Side-chain changes in a nanobody designed against ribosomal protein uL11

The target is large ribosomal subunit protein uL11 from Mycoplasmatota.

Target sequence: MAKKNVVRVAKLQFNAGQAKPGPALAGLGIVMPEFTRKFNDETKNRGDEPVPVKITVFKDKSFEFQLFTSPTSYKIKQAAKIESGSKKSKTEKVGKITFEQLREIAEYKLPDLNTESLDKAILTVYGTAMQMGVEVEGIEEFIQKQGGK

Starting nanobody, numbered sequentially like the target: QVQLVESGGGLVQAGDSLRLSCAASGRLFSYYNMGWFRQALGKEREFVAVISGSGGSTYYTDSVKGRFTISRDNAKNTVYLQMNSLKPEDTAVYYCARTKGNRVYVSGEDEKYAYWGQGTQVTVSS

Structure prediction before any mutation:
């Protein structure tokens, strides 16, 4: 299993299909065309969404990488049709989404979250929406159900 | 919620070919890597092959390289193992497995697998 010595782990992000050689990759000492080709091939069916990637570099300069679902904030911005979140989320609201949209994002993010419960995933995504200044229609009924058992 | 069901095992002669299938249920099939493992009688389960969620990357244990091919059909939620030039030492129960929790591309044996099938027996006579 751990036959190779890890010398570096890098966390980067590229849009799907659009990884290119550049300073962040050059600093890793890997064969950049090999990485960009594999990343772009692996992500070609994900449109142009942002894809977080974790790159593990070994002593022999070979590498592996892990792909993740797009960031929660990105999905919330898409659903709310906004360009950015609020820097003052407690006093400035920048968008609104429905509870159904929140639930759909939570279902999408489940593979990346540390829970198997959709209800807990919904609360996690709701926390991110609040931090961004995005209101969620119907969230009060859901929160009430969580406490009223 | 996730179920994996292997099929296609059987008794064959050395040198023959056999194709295993694994039907998967559950959401987001194309986001997960899929693997094949095998366990011979009296031995520990060993890694055979893995394929990335898109199908674009594969890795094999050394003893099957050039003889086995892993593939997937994401429209049918199915992963396959084509086994050519079978040898008696390939005799084992073959298990399909799916990675844990995250959409992850990993080149080999370091992945953690959370869901396993019941297995299908492959027997290769000399």
């Amino acid at each position: 299993m751990a036959k190779k010595n890890v010398v570096r782990v890098a966390k980067l992000q590229f849009n799907a299909g659009q990884a290119k050689p550049g300073p962040a990759l050059a600093g890793l000492g890997i064969v950049m065309p090999e990485f960009t080709r594999k990343f772009n091939d692996e992500t070609k069916n994900r449109g142009d969404e942002p894809v977080p990637v974790k790159i593990t570099v070994f002593k022999d300069k070979s590498f592996e990488f892990q792909l993740f679902t797009s960031p929660t904030s990105y999905k919330i911005k898409q659903a709310a049709k906004i360009e950015s979140g609020s820097k003052k989320s407690k006093t400035e609201k920048v968008g609104k989404i429905t509870f159904e949209q929140l639930r759909e994002i939570a279902e999408y993010k489940l593979p990346d979250l540390n829970t198997e419960s959709l209800d807990k995933a919904i609360l996690t995504v709701y926390g991110t929406a609040m931090q961004m200044g995005v209101e969620v229609e119907g969230i009060e009924e859901f929160i009430q159900k969580q406490g009223g058992k | 919620q996730v179920q994996l069901v292997e099929s296609g095992g059987g008794l064959v002669q050395a040198g023959d070919s056999l194709r295993l299938s694994c039907a998967a249920s559950g959401r987001l099939f194309s986001y997960y890597n899929m693997g094949w493992f095998r366990q011979a009688l009296g031995k520990e389960r060993e890694f055979v092959a893995v394929i990335s969620g898109s199908g674009g990357s594969t890795y094999y244990t050394d003893s099957v390289k050039g003889r086995f091919t892993i593939s997937r059909d994401n429209a049918k939620n199915t992963v396959y193992l084509q086994m050519n030039s079978l040898k008696p030492e390939d005799t084992a129960v073959y298990y399909c497995a799916r990675t844990k929790g995250n959409r992850v591309y990993v080149s080999g044996e370091d992945e953690k697998y959370a869901y396993w099938g019941q297995g299908t027996q492959v027997t290769v006579s000399s």

All structures and effects on binding described here are inferred by computation, and none has been observed experimentally.

The first variant combines Ser54Thr in the nanobody's CDR2 with Gly101Ser and Ser107Leu in CDR3. The starting design has no reliably modelled binding position, so the original residues have no assignable contacts. The variant is expected to be a weaker binder. Its placement is also uncertain, leaving no structural explanation, and the starting design remains the template, the best design so far on which each variant is built.

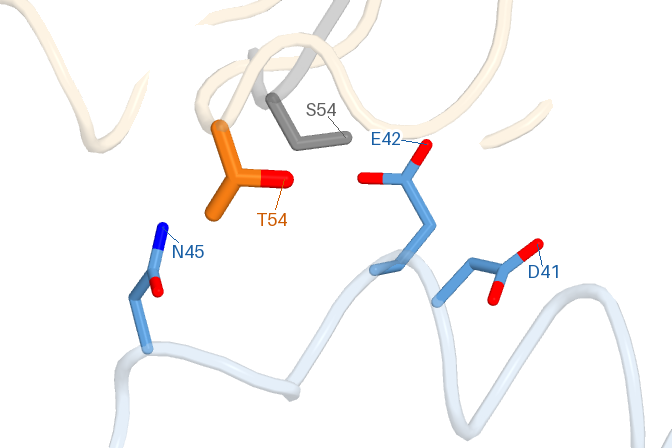
Ser54Thr near target Asp41, Glu42 and Asn45, with the old side chain in gray, the new one in orange and target residues in blue. The close-ups each come from a single predicted structure, whose polar contacts are dashed; the text follows the consensus of the predictions, so the two can differ.

Gly56Thr adds a side chain in CDR2, where the glycine likewise has no known partner. The change is expected to enhance affinity and is carried forward. The nanobody now adopts a credible position, with Thr56 against Asp41 in a target helix. Replacing glycine may both supply contact surface and restrain the loop.

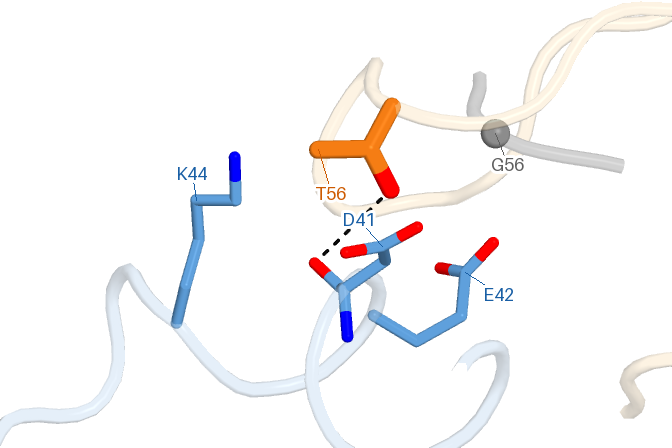
Gly56Thr with target Asp41, Glu42 and Lys44.

In CDR1, Tyr31Phe removes the hydroxyl from a ring that rests on target Tyr108. This is predicted to be beneficial, and Phe31 joins the template. The ring now lies against target Leu67, Phe68, Thr69 and Pro111, while binder Arg103 gains a salt bridge to target Glu64. Phenylalanine probably settles more readily into this largely nonpolar patch because it has no hydroxyl to strip of water.

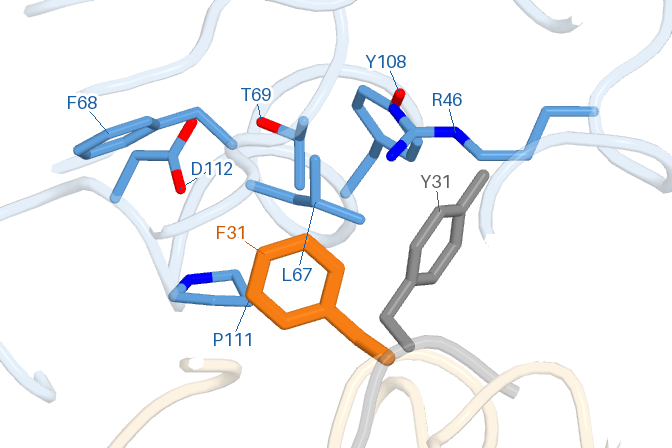
Tyr31Phe among target Arg46, Leu67, Phe68, Thr69, Tyr108, Pro111 and Asp112.

Val104His alters a CDR3 residue that touches target Glu42 and Phe65 and forms a backbone-to-backbone hydrogen bond with the latter. By the model, the variant is far less likely to bind, and it is set aside. No dependable arrangement of the complex remains. Valine is compact and favors an extended backbone, so a larger, more polar ring plausibly disturbs the pairing with the target strand.

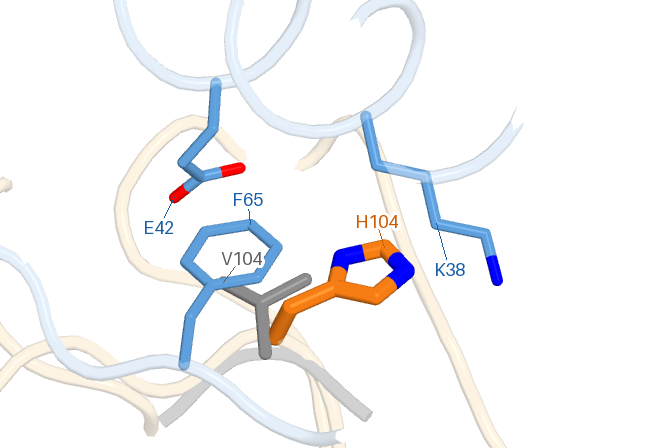
Val104His with target Lys38, Glu42 and Phe65.

Leu28Trp in CDR1 is next combined with Asn102Ile and Val104Phe in CDR3. In the template, Leu28 contacts target Tyr108 and Pro111, Asn102 lies against target Leu67 and hydrogen-bonds to its backbone, and Val104 pairs with target Phe65. The combination is expected to reduce affinity sharply and is not kept. The model again cannot place the nanobody with confidence. The individual effects are inseparable, although a second ring at position 104 is consistent with limited room there.

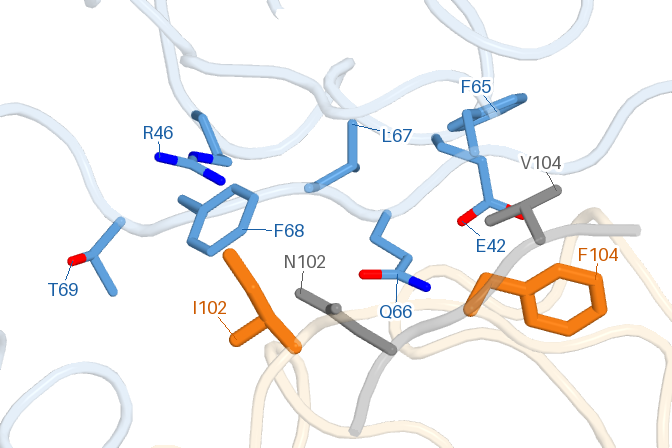
Asn102Ile and Val104Phe with target Glu42, Arg46, Phe65, Gln66, Leu67, Phe68 and Thr69.

Another variant carries Val104Trp, Tyr105Lys and Asp110Ile, all in CDR3. Val104 sits against target Glu42 and Phe65, Tyr105 against Glu64, and Asp110 against Met1. This variant is far inferior by the score, so the template stands. Its binding position is unresolved. The bulk of tryptophan at 104 is a reasonable suspect, given the histidine result, but the other changes may contribute.

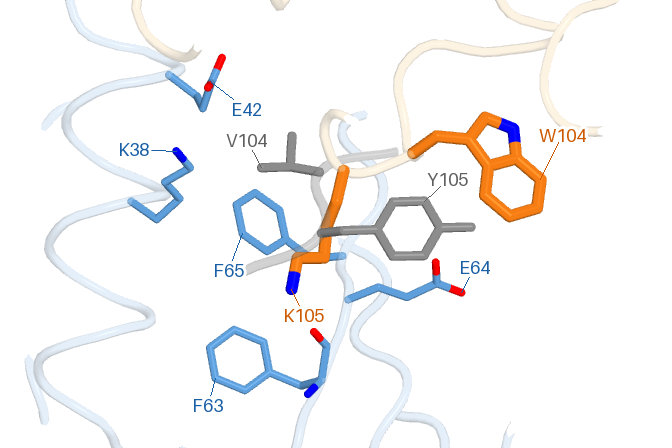
Val104Trp and Tyr105Lys, overlaid on the earlier design's pose, with target Lys38, Glu42, Phe63, Glu64 and Phe65.

Ser52His replaces a CDR2 serine that hydrogen-bonds to target Glu42. The change is predicted to be deleterious, and serine stays. Histidine retains a hydrogen bond to Glu42 and also presses against it, so the contacts alone do not explain the decline. The ring may be awkward to accommodate where a small hydroxyl suffices.

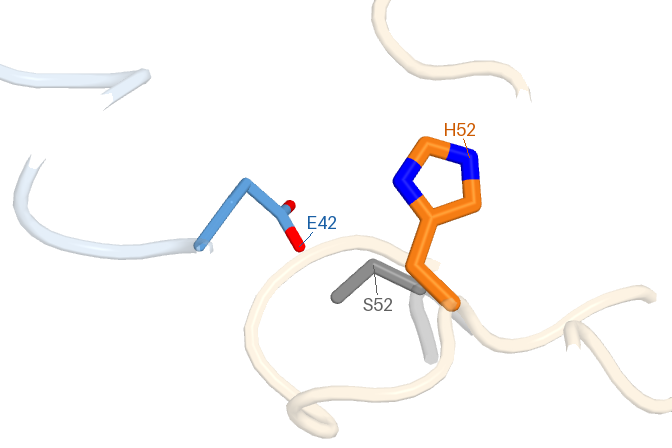
Ser52His beside target Glu42.

Nearby, Ser54Ala removes the hydroxyl from another serine that touches and hydrogen-bonds to target Glu42. The variant is expected to be a stronger binder and becomes the template. Ala54 still rests on Glu42 and bonds to it through the backbone, although the salt bridge from binder Arg103 to target Glu64 disappears. The hydroxyl appears unnecessary when the main chain can serve the carboxylate, and a methyl group may be cheaper to bury.

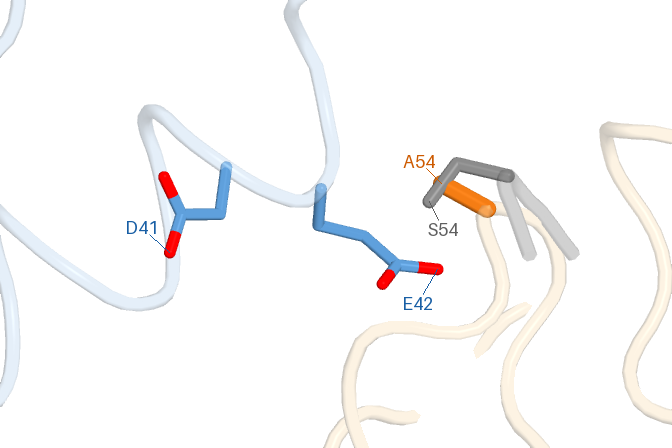
Ser54Ala with target Asp41 and Glu42.

Arg103Phe, Tyr105Gly and Ser107Asn are then introduced together in CDR3. Arg103 lies on target Gln66, Tyr105 lies on Glu64, and Ser107 only grazes Lys4. The variant is superior by the score, and all three changes are retained. Phe103 keeps the contact with Gln66, Gly105 just brushes target Phe63 and Glu64, and Asn107 has no persistent partner. Binder Val106 shifts from Phe63 to Glu64. The loop may fit the target strand better with a flat ring at 103 and less bulk at 105, but no single change can be credited.

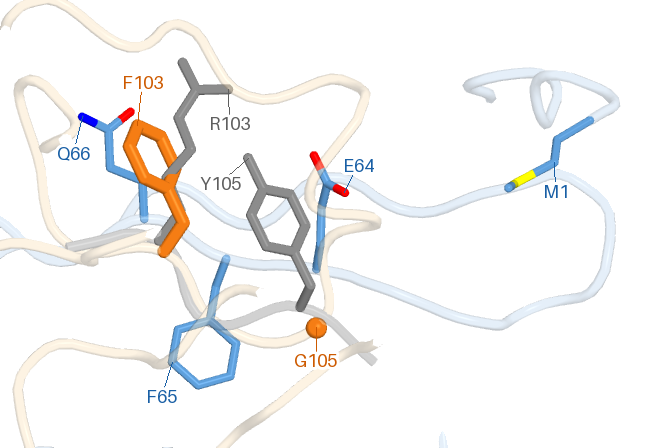
Arg103Phe and Tyr105Gly with target Met1, Glu64, Phe65 and Gln66.

Tyr32Phe takes the hydroxyl from a CDR1 ring that contacts target Pro111. The effect is predicted to be neutral, and the template keeps tyrosine. Phe32 meets the same proline, which suggests that the ring makes the contact and the hydroxyl matters little.

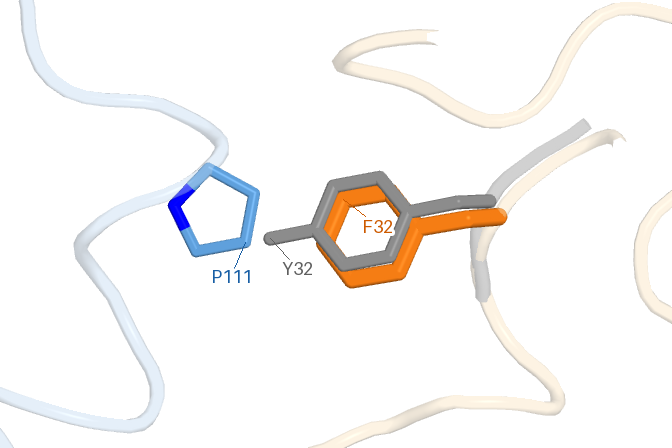
Tyr32Phe beside target Pro111.

Thr56Ala shortens the CDR2 residue that now both touches target Asp41 and hydrogen-bonds to Glu42. Affinity is expected to be essentially unchanged, and threonine is retained. Ala56 contacts both acidic residues and bonds to Glu42 through its backbone, while binder Asn102 comes to rest against Glu42. The earlier gain over glycine therefore seems to reflect having a small side chain here, with or without a hydroxyl.

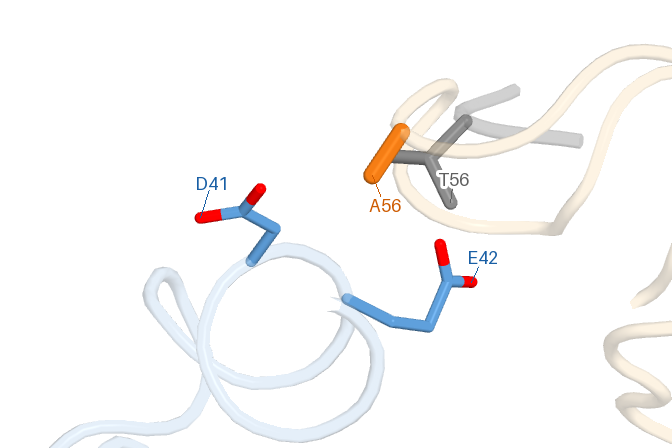
Thr56Ala with target Asp41 and Glu42.

Ser52Arg puts a positive charge in place of the serine that hydrogen-bonds to target Glu42. The variant is less likely to bind, by the model, and is dropped. Arg52 leans on Glu42 without forming a salt bridge or keeping the hydrogen bond. Binder Thr56 loses its packing on Asp41, and binder Asn102 loses a hydrogen bond to Glu42. Farther away, target Glu64 gains a salt bridge with binder Lys112 but also comes close to the like charge of binder Glu109. As with histidine, size probably outweighs any chemical match to the glutamate.

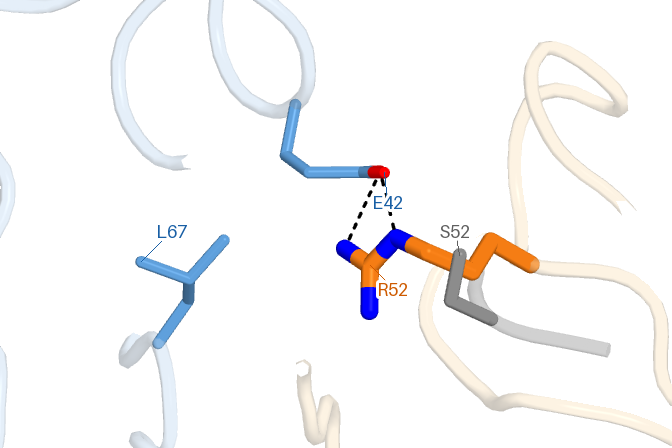
Ser52Arg with target Glu42 and Leu67.

Lys100Ile exchanges a CDR3 lysine that hydrogen-bonds to the backbone of target Leu110. This is expected to reduce affinity, so lysine remains. Ile100 makes only a glancing contact with target Pro111. Its short hydrocarbon side chain cannot donate a hydrogen bond, which likely accounts for the loss.

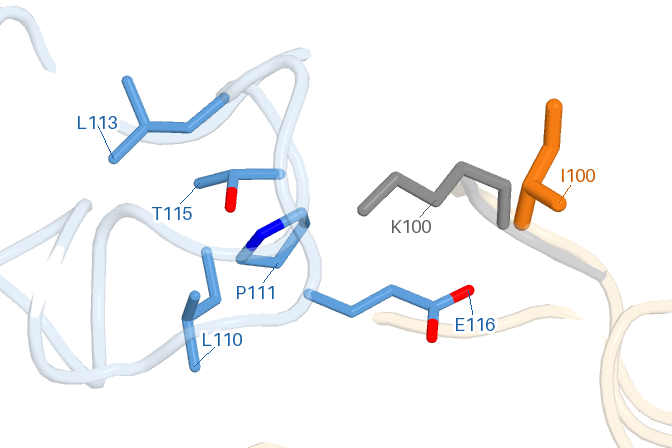
Lys100Ile with target Leu110, Pro111, Leu113, Thr115 and Glu116.

Ala54Val in CDR2 is paired with the CDR3 changes Lys100Arg and Tyr115Pro. Beforehand, Ala54 touches and bonds to target Glu42, Lys100 bonds to the Leu110 backbone, and Tyr115 hydrogen-bonds to target Glu116. The variant is expected to be a much weaker binder and is not adopted. Val54 preserves the Glu42 contacts, but Arg100 bonds to the backbone of target Leu113 instead, Pro115 makes no lasting contact, and binder Arg27 no longer packs against target Glu107. Proline removes a hydrogen bond and may distort the base of CDR3, though its share of the effect is not isolated.

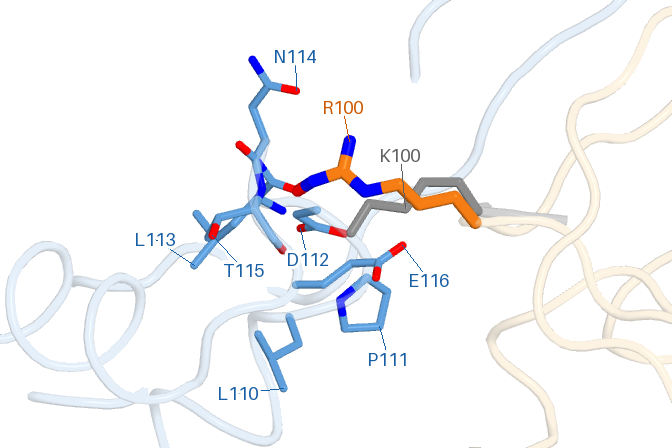
Lys100Arg with target Leu110, Pro111, Asp112, Leu113, Asn114, Thr115 and Glu116.

Glu109Ile changes a CDR3 residue that has no stable contact with the target. The variant is about equal by the score, and the template is unchanged. Isoleucine finds no steady partner either, so the position appears to lie outside the working interface.

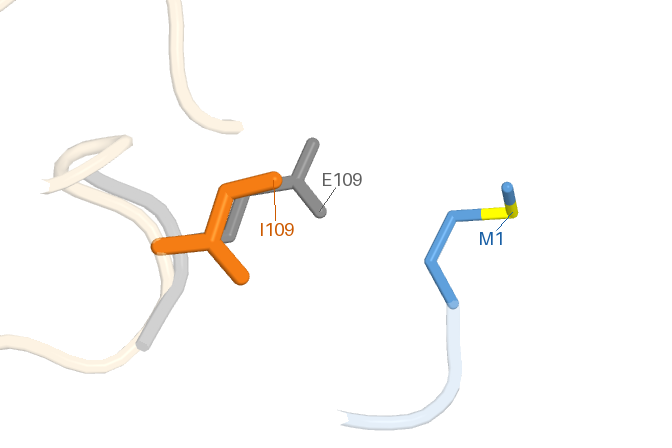
Glu109Ile near target Met1.

The best design overall carries Tyr31Phe, Ser54Ala, Gly56Thr, Arg103Phe, Tyr105Gly and Ser107Asn. It is far superior to the starting nanobody by the score, and its interface is modelled with confidence.

Final sequence: QVQLVESGGGLVQAGDSLRLSCAASGRLFSFYNMGWFRQALGKEREFVAVISGAGTSTYYTDSVKGRFTISRDNAKNTVYLQMNSLKPEDTAVYYCARTKGNFVGVNGEDEKYAYWGQGTQVTVSS

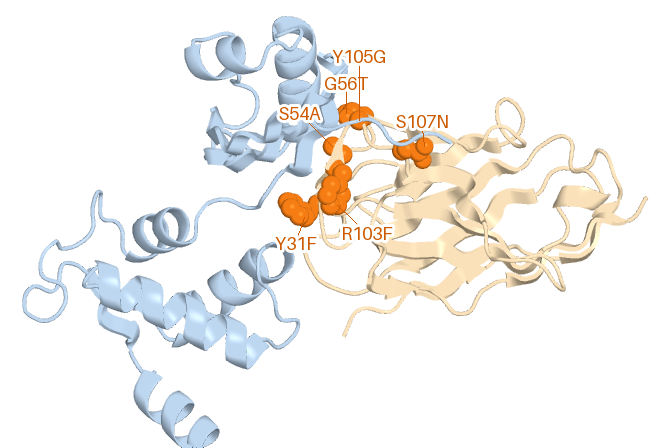
The whole final complex, with the target in pale blue, the binder in pale orange and side chains that differ from the start as orange spheres.

Against this target, the predictions favor small CDR2 residues around target Asp41 and Glu42: serine at 52, alanine at 54, and threonine or alanine at 56, with backbone groups supplying much of the hydrogen bonding. In CDR3, they favor Asn102 and a compact Val104 pairing with the backbone of target Leu67 and Phe65. Phe103 on target Gln66 and Val106 on Glu64 complete this edge, with Phe103, Gly105 and Asn107 supported only as a set.

Around target Pro111, the preferred surface is nonpolar, formed by Leu28, phenylalanine at 31 and either tyrosine or phenylalanine at 32. Polar contacts border it, from binder Lys100 to the target Leu110 backbone, Arg27 to target Glu107 and Tyr115 to target Glu116, although only the lysine is tested alone. The predictions argue against rings at 104, large residues at 52 even when their charge complements the target, and loss of the hydrogen-bond donor at 100.